The target is an acylphosphatase from Alphaproteobacteria.

Target sequence: MSETRRVFRITVRGRVQGVGFRAFVAREAGRLALAGWARNCDDGAVEIVAAGPQGALQALVEAARRGPPAGRVDDLRAEETNEAALVERRGDLEF

Starting nanobody, numbered sequentially along the chain: QWQLVESGGGLVQAGGSLRLSCTASGFTLSSYVMGWYRQTAGNEREWVAFIAIDGITWYADSVKGRFTISRDNAKNTVYLQMNSLKPEDTAVYYCAAYRKGSDGASWGQGTPVTVSS

The predicted pose of the binder on its target:
């Protein structure tokens, strides 16, 4: 039996740029065998798009809510999207 | 043939413990992220735990501190040690495997666990 992979868009706000947040997310996502990317937004947020099993995406959301030691997450929104979001990459950190 | 087979489920009283096993055949689980899901009747499968190829683990909040996932690559087996069991842990437990580039996770037939109050 199997499940079809899902795609989440995760937007994180707070002290999340310049604190190693994207590198932290990429490391967690790599260990979870997720595919996707993370980028810094002009408004100060970090945007993450990740694809994989629903449970792995949930694990990534929980990890991102904690973030790296130097950061502080004030708000996190996650929503399901589709495969087109993976190709929206803006040249930031891929995993 | 490619299979995951779960075992070790059963009836246990609240506060008790069970160890679930999942053995892979037809492939080598050492190159996969392995994990456990559970499902109650009429509900979606709920993620429980994952273990990475390098041994790093993740747990759902509802089981942190009570459940431990581990793998034994020599036996091609992954385990779930469930301690301090509660009635809400009653479910069919499924072993899962996936890796980067797959279309999703695959799982076995499940092993039922009942925790009586």
């Amino acid at each position: 039996m199997s499940e079809t992979r899902r795609v989440f868009r995760i937007t994180v706000r707070g002290r999340v740029q310049g604190v190693g947040f994207r590198a932290f997310v990429a490391r967690e996502a790599g260990r979870l065998a997720l595919a996707g990317w993370a980028r810094n937004c002009d408004d100060g947020a970090v945007e993450i798009v990740a694809a994989g099993p629903q449970g792995a995406l949930q694990a990534l959301v929980e990890a991102a809510r904690r973030g790296p030691p130097a950061g502080r997450v004030d708000d996190l929104r996650a929503e399901e999207t589709n495969e087109a979001a993976l190709v929206e990459r803006r040249g930031d950190l891929e995993f | 043939q490619w299979q995951l087979v779960e075992s070790g489920g059963g009836l246990v009283q609240a506060g008790g413990s069970l160890r679930l096993s999942c053995t892979a055949s037809g492939f080598t689980l050492s190159s996969y992220v392995m994990g456990w899901y559970r499902q109650t009747a009429g509900n979606e499968r709920e993620w429980v735990a994952f273990i990475a190829i390098d041994g790093i683990t993740w747990y759902a909040d509802s089981v942190k501190g009570r459940f431990t996932i581990s793998r034994d690559n020599a036996k091609n087996t992954v385990y779930l040690q469930m301690n301090s069991l509660k009635p809400e842990d009653t479910a069919v437990y499924y072993c899962a495997a996936y890796r980067k580039g797959s279309d999703g996770a695959s799982w076995g037939q499940g092993t039922p666990v009942t925790v009586s109050s």

Every structure and binding effect described here is a computational prediction, not a measurement.

## Variant 1

The binder's Trp58 hydrogen-bonds to target Glu28 and touches Arg31, Leu32 and Ala59, while its Ala105 meets target Glu3 and Pro53. Is Trp58→Val + Ala105→Val a gain or a loss for binding?

Result: A predicted loss, so the starting design remains the baseline. Val58 reaches only target Ala59, and Val105 keeps just a backbone hydrogen bond to Glu3. Valine is probably too small to replace the ring at 58, though either substitution could be responsible.

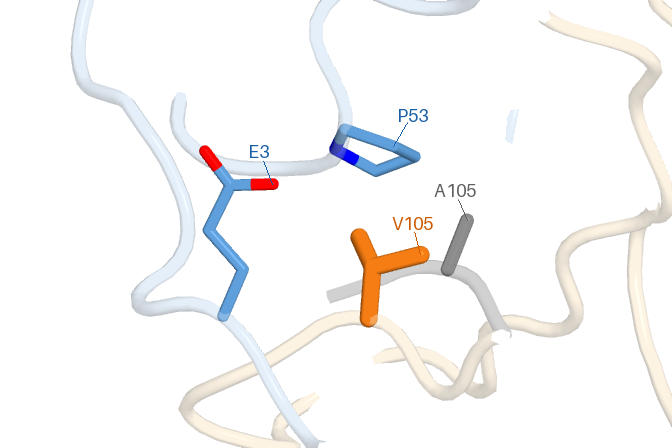
Ala105→Val beside target Glu3 and Pro53, with the old side chain gray, the new one orange and target residues blue. Throughout, dashed lines are the polar contacts of just the one model drawn; some don't hold up in repeat predictions, and the text doesn't count them.

## Variant 2

The binder's Trp58 again starts against the target helix bearing Glu28, and its Ala105 against target Glu3 and Pro53. Does Trp58→Phe + Ala105→Ile compromise binding?

Result: No, it is a predicted improvement and becomes the baseline. Phe58 gives up the hydrogen bond but covers target Glu28, Arg31, Leu32 and Ala59, while Ile105 keeps Pro53 and loses Glu3. Set beside variant 1, this suggests that position 58 suits an aromatic ring, although neither substitution is tested alone.

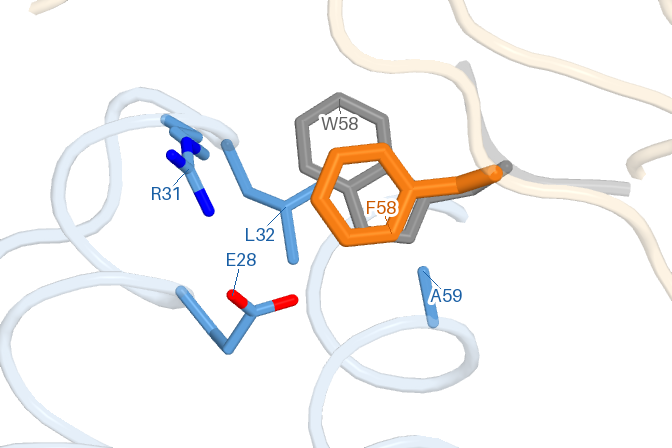
Trp58→Phe with target Glu28, Arg31, Leu32 and Ala59.

## Variant 3

The binder's Asp54 and Ile56, in the CDR2 loop, both touch target Arg31, and the aspartate forms a salt bridge with it. What does Asp54→Tyr + Ile56→Trp do to binding?

Result: It greatly weakens predicted binding. The binder can no longer be placed reliably on the target, so there are no contacts to interpret. Two bulky rings may crowd the arginine, but that is conjecture.

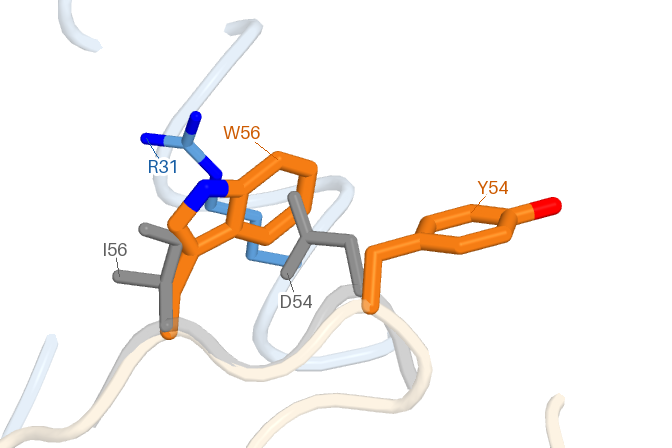
Asp54→Tyr + Ile56→Trp near target Arg31, with the variant laid onto the earlier design's pose.

## Variant 4

The binder's Tyr98, in CDR3, hydrogen-bonds to the backbone of target Leu32 and rests against Leu32, Ala33 and Pro53. Does Tyr98→Leu make a better binder than the baseline?

Result: No, it is predicted to be far poorer. Leu98 retains only target Pro53. Leucine is hydrophobic but shorter than tyrosine and has no hydroxyl, so the likely cost is both the hydrogen bond and the packing around it.

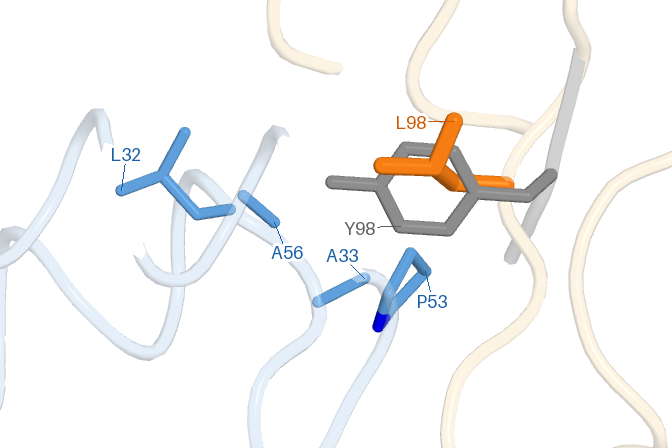
Tyr98→Leu with target Leu32, Ala33, Pro53 and Ala56.

## Variant 5

The binder's Ala52 sits against target Arg31, and its Asp103 only grazes target Glu3. Would you call Ala52→Ser + Asp103→Tyr a gain or a loss?

Result: Seemingly neither; predicted binding is about level, and the baseline stays. Ser52 still meets target Arg31, and Tyr103 merely brushes Glu3, Thr4 and Arg5. The binder's Asp54 loses its salt bridge, which suggests that this pairing is dispensable or that something offsets its loss.

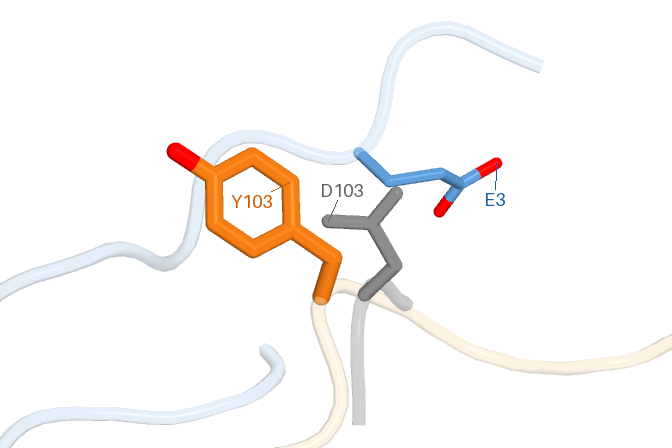
Asp103→Tyr near target Glu3.

## Variant 6

The binder's Tyr98 spans target Leu32, Ala33 and Pro53, whereas its Gly104 hardly reaches target Glu3. Does Tyr98→Ile + Gly104→His compromise binding?

Result: Yes, severely, according to the prediction. Ile98 holds only target Pro53, and the binder's Lys100 loses target Ala35. His104 is as peripheral as the glycine was, so the missing tyrosine is the likelier cause.

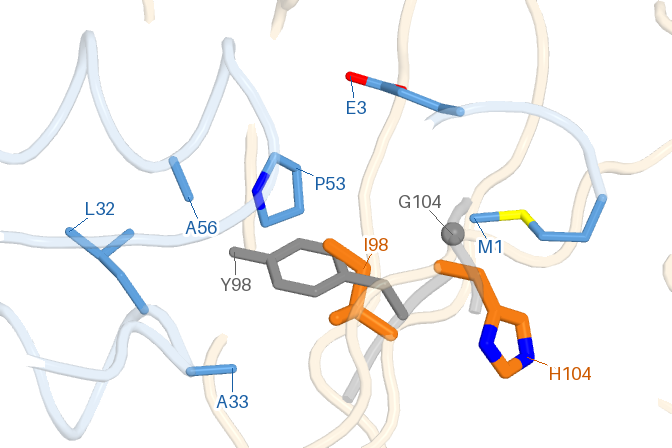
Tyr98→Ile + Gly104→His with target Glu3, Leu32, Ala33 and Pro53.

## Variant 7

The binder's Phe58 covers target Glu28, Arg31, Leu32 and Ala59, and its Tyr98 bonds to the backbone of that same leucine. What does Phe58→Lys + Tyr98→Trp do to binding?

Result: It sharply weakens predicted binding. Lys58 keeps only target Ala59 and brings a positive charge near Arg66. Trp98 touches target Pro53 and Ala56 but lacks the hydrogen bond. Charge repulsion and lost contacts at both positions may all contribute.

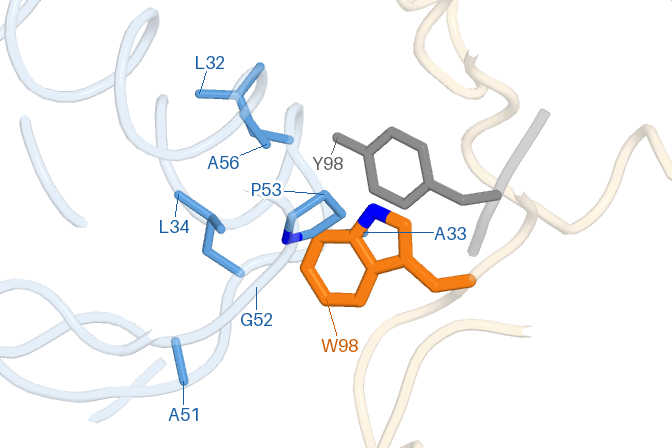
Tyr98→Trp amid target residues including Leu32, Ala33, Pro53 and Ala56.

## Variant 8

The binder's Phe50 lies over target Gly55 and Ala56. Is the Phe50→Thr variant a better binder than the baseline?

Result: No, it is predicted to be poorer. Thr50 scarcely reaches those residues, and the binder's Trp47, Ile56 and Phe58 also lose packing, despite new contacts elsewhere. Glycine and alanine protrude little from the target helix, so it probably takes a large side chain to cover them.

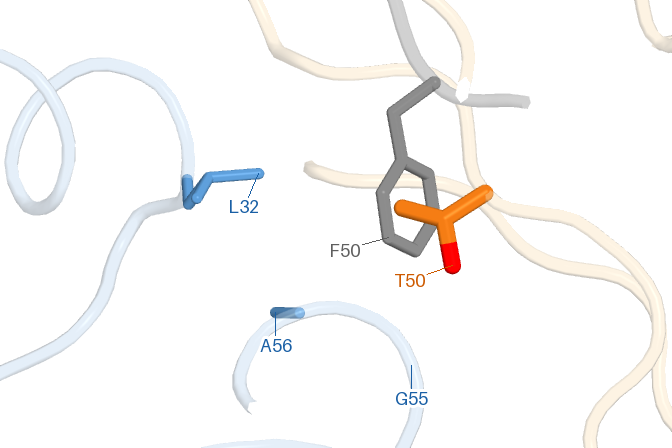
Phe50→Thr with target Leu32, Gly55 and Ala56.

## Variant 9

The binder's Tyr98 reaches from target Pro53 to Ala33 and the Leu32 backbone. In your view, is Tyr98→Val a gain or a loss?

Result: A large predicted loss. Like leucine and isoleucine, Val98 touches only target Pro53. A new hydrogen bond from the binder's Gly101 backbone to target Arg5 apparently cannot replace what the tyrosine supplies.

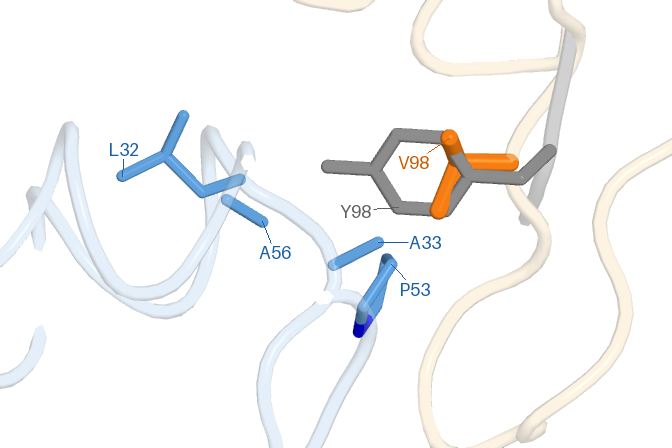
Tyr98→Val with target Leu32, Ala33, Pro53 and Ala56.

## Variant 10

The binder's Ile56 leans on target Arg31. Does Ile56→Tyr compromise binding relative to the baseline?

Result: No, predicted binding improves, and Tyr56 is carried forward. It touches the same arginine, while the binder's Phe50 extends its contact to target Leu32 and Ala59. An aromatic face can pair well with arginine's flat, positively charged end, which may explain the gain along with the closer fit nearby.

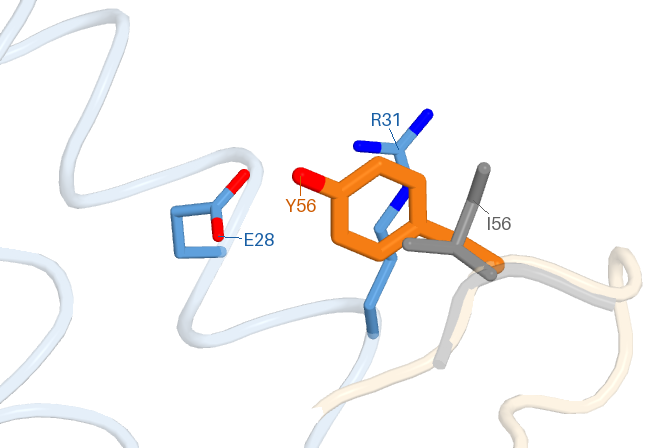
Ile56→Tyr beside target Glu28 and Arg31.

## Variant 11

The binder's Ser106 makes no lasting contact with the target in this baseline. What does Ser106→Gly do to binding?

Result: Nothing notable; predicted binding holds steady, and serine stays. Gly106 is equally detached, which probably explains the tolerance. A salt bridge appears between binder Asp61 and target Arg66 without evident benefit.

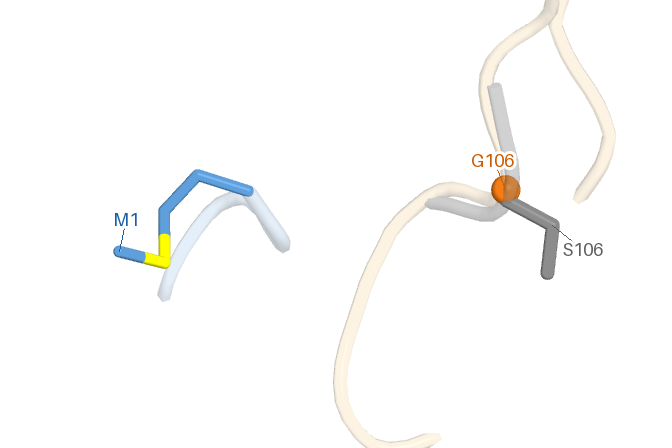
Ser106→Gly with target Met1.

## Variant 12

The binder's Phe50 now covers target Leu32, Gly55, Ala56 and Ala59, and its Ala52 adjoins target Arg31. Does Phe50→Met + Ala52→Leu give a better binder?

Result: No, a far poorer one in the prediction. Met50 keeps only target Gly55 and Ala56. Leu52 reaches target Arg31 and Leu32, but the binder's Tyr56 loses the arginine. Removing one ring and displacing another could each do harm, and this variant cannot separate the two.

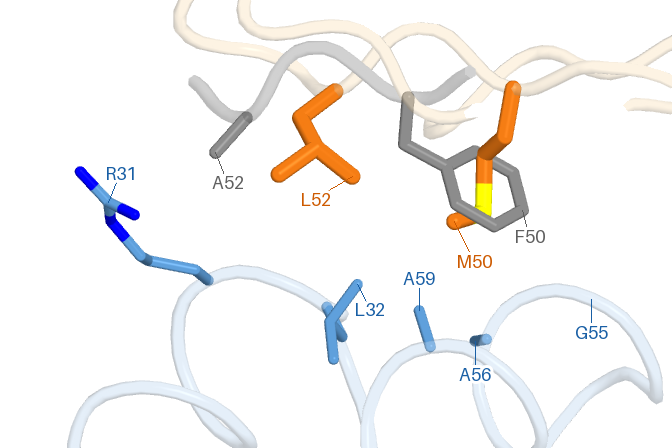
Phe50→Met + Ala52→Leu with target Arg31, Leu32, Gly55, Ala56 and Ala59.

## Variant 13

The binder's Ala52 and Tyr56 both rest against target Arg31. Does Ala52→Gln + Tyr56→Gln compromise binding?

Result: Yes, predicted binding falls steeply. No trustworthy arrangement of the complex emerges, so contacts cannot explain the result. Extra bulk at 52 and the missing ring at 56 are both plausible causes.

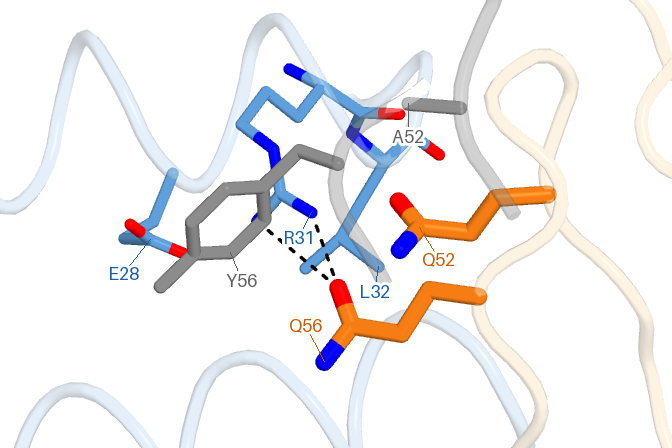
Ala52→Gln + Tyr56→Gln with target Glu28, Arg31 and Leu32.

## Variant 14

The binder's Tyr56 and Phe58 share target Arg31, and the phenylalanine also meets target Glu28, Leu32 and Ala59. What does Tyr56→Gly + Phe58→Tyr do to binding?

Result: It weakens predicted binding. Gly56 makes no consistent contact, and Tyr58 gains a hydrogen bond to target Glu28 but lets go of Arg31. Leaving that arginine without either ring is the likely problem.

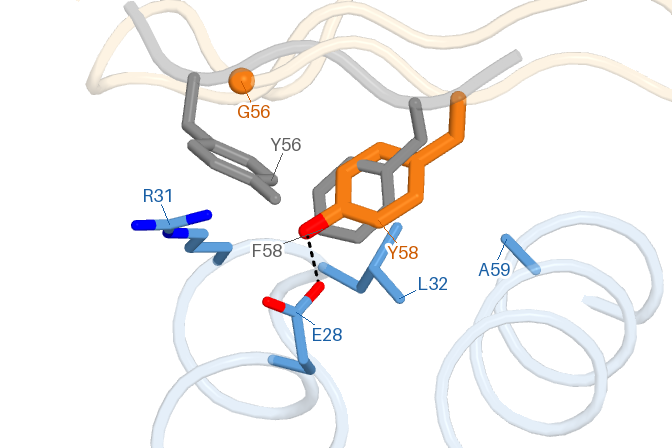
Tyr56→Gly + Phe58→Tyr with target Glu28, Arg31, Leu32 and Ala59.

## Variant 15

The binder's Tyr98 still bonds to the backbone of target Leu32 and touches Ala33 and Pro53. Now that the baseline carries Tyr56, is Tyr98→Leu a gain or a loss?

Result: Again a large predicted loss. Leu98 keeps only target Pro53, and the binder's Lys100 parts from target Ala35. The improvement in CDR2 does not seem to lessen the dependence on this CDR3 tyrosine.

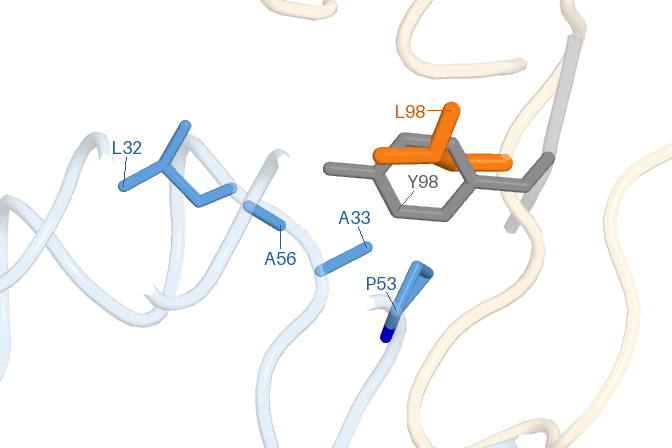
Tyr98→Leu beside target Leu32, Ala33, Pro53 and Ala56.

## Variant 16

The binder's Phe58 lies against target Glu28, Arg31, Leu32 and Ala59. Does Phe58→Tyr alone compromise binding?

Result: No, it roughly matches the baseline in predicted binding, and phenylalanine stays. Tyr58 keeps those contacts and adds a hydrogen bond to target Glu28, perhaps offset by the binder's Phe50 losing target Leu32 and Ala59. This points to Tyr56→Gly as the costly substitution in variant 14.

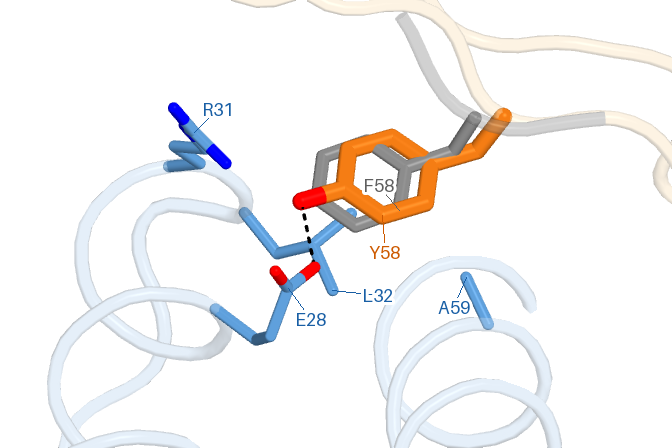
Phe58→Tyr with target Glu28, Arg31, Leu32 and Ala59.

## Variant 17

The binder's Tyr59 only skims target Glu62, and its Gly104 is in faint contact with target Ser2 and Glu3. Is the Tyr59→Val + Gly104→Asp variant a better binder?

Result: Yes, it is predicted to be better and becomes the baseline. Val59 remains marginal, while Asp104 settles against target Ser2. The binder's Asp61 gains packing with target Glu62 and a salt bridge to Arg66. That bridge brings no clear benefit in variant 11, so the contacts explain the gain only partly, and neither substitution can be credited alone.

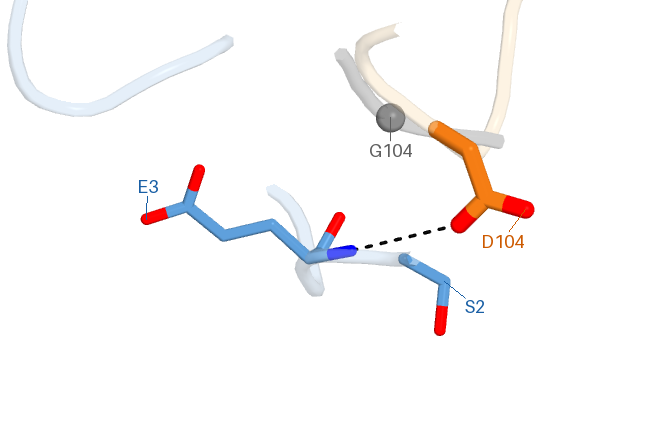
Gly104→Asp near target Ser2 and Glu3.

## Variant 18

The binder's Ala52 touches only target Arg31. What does Ala52→Trp do to binding?

Result: It greatly weakens predicted binding. Trp52 hydrogen-bonds to the backbone of target Leu32 and touches Leu32 and Ala56, but the whole binder shifts. Its Tyr37 loses target Gly55, and its Trp47 loses target Ala59 and Glu62. The large ring seems to fit only by disturbing the rest of the interface.

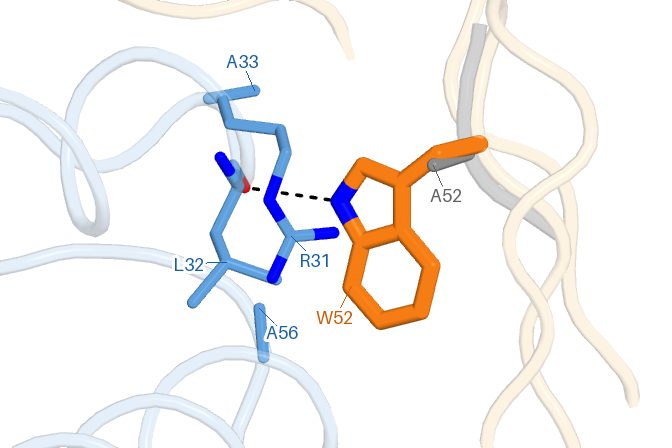
Ala52→Trp with target Arg31, Leu32, Ala33 and Ala56, the old binder laid onto the new pose.

## Variant 19

The binder's Arg99 makes only glancing contact with target Ala33. Would you expect a gain or a loss from Arg99→Tyr?

Result: Seemingly neither; the prediction is a wash, and arginine stays. Tyr99 touches target Ala33 just as lightly, so this side chain probably contributes little to the interface.

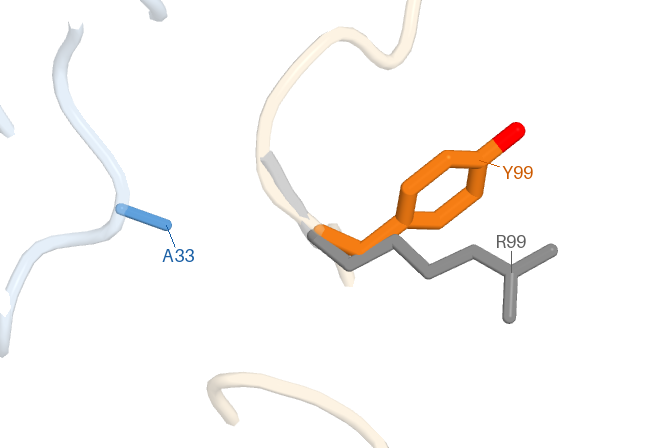
Arg99→Tyr near target Ala33.

## The best design

Variant 17 is the best overall, with a confidently modelled interface and far better predicted binding than the start. It carries Ile56→Tyr + Trp58→Phe + Tyr59→Val + Gly104→Asp + Ala105→Ile.

Its sequence: QWQLVESGGGLVQAGGSLRLSCTASGFTLSSYVMGWYRQTAGNEREWVAFIAIDGYTFVADSVKGRFTISRDNAKNTVYLQMNSLKPEDTAVYYCAAYRKGSDDISWGQGTPVTVSS

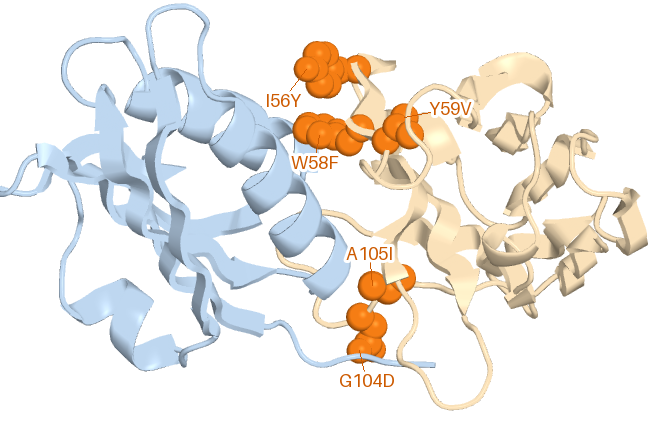
The whole final complex, with the target pale blue, the binder pale orange and side chains that differ from the start as orange spheres.

## What this target wants

The predictions favor aromatic side chains laid across two target helices, one bearing Glu28, Arg31 and Leu32, the other Gly55, Ala56 and Ala59. The clearest preference is for tyrosine at binder position 98, where it combines packing with a hydrogen bond to the target backbone. Phenylalanine is favored at 50, tyrosine at 56 against target Arg31, and either of the two at 58. Binder position 52 does best when small, as alanine or perhaps serine.

Around this core, the best design sets Asp104 against target Ser2 and Ile105 against target Pro53, though their separate contributions are unknown. The binder's framework residues Tyr37, Trp47 and Asp61 also touch the target but are never substituted. Its peripheral positions 99, 103 and 106 tolerate the substitutions tried.

The predictions argue against replacing the binder's Tyr98, removing its rings at 50, 56 or 58, or adding bulk at 52. An extra hydrogen bond or salt bridge does not by itself improve predicted binding, so judge each new contact by what happens to the packing around it.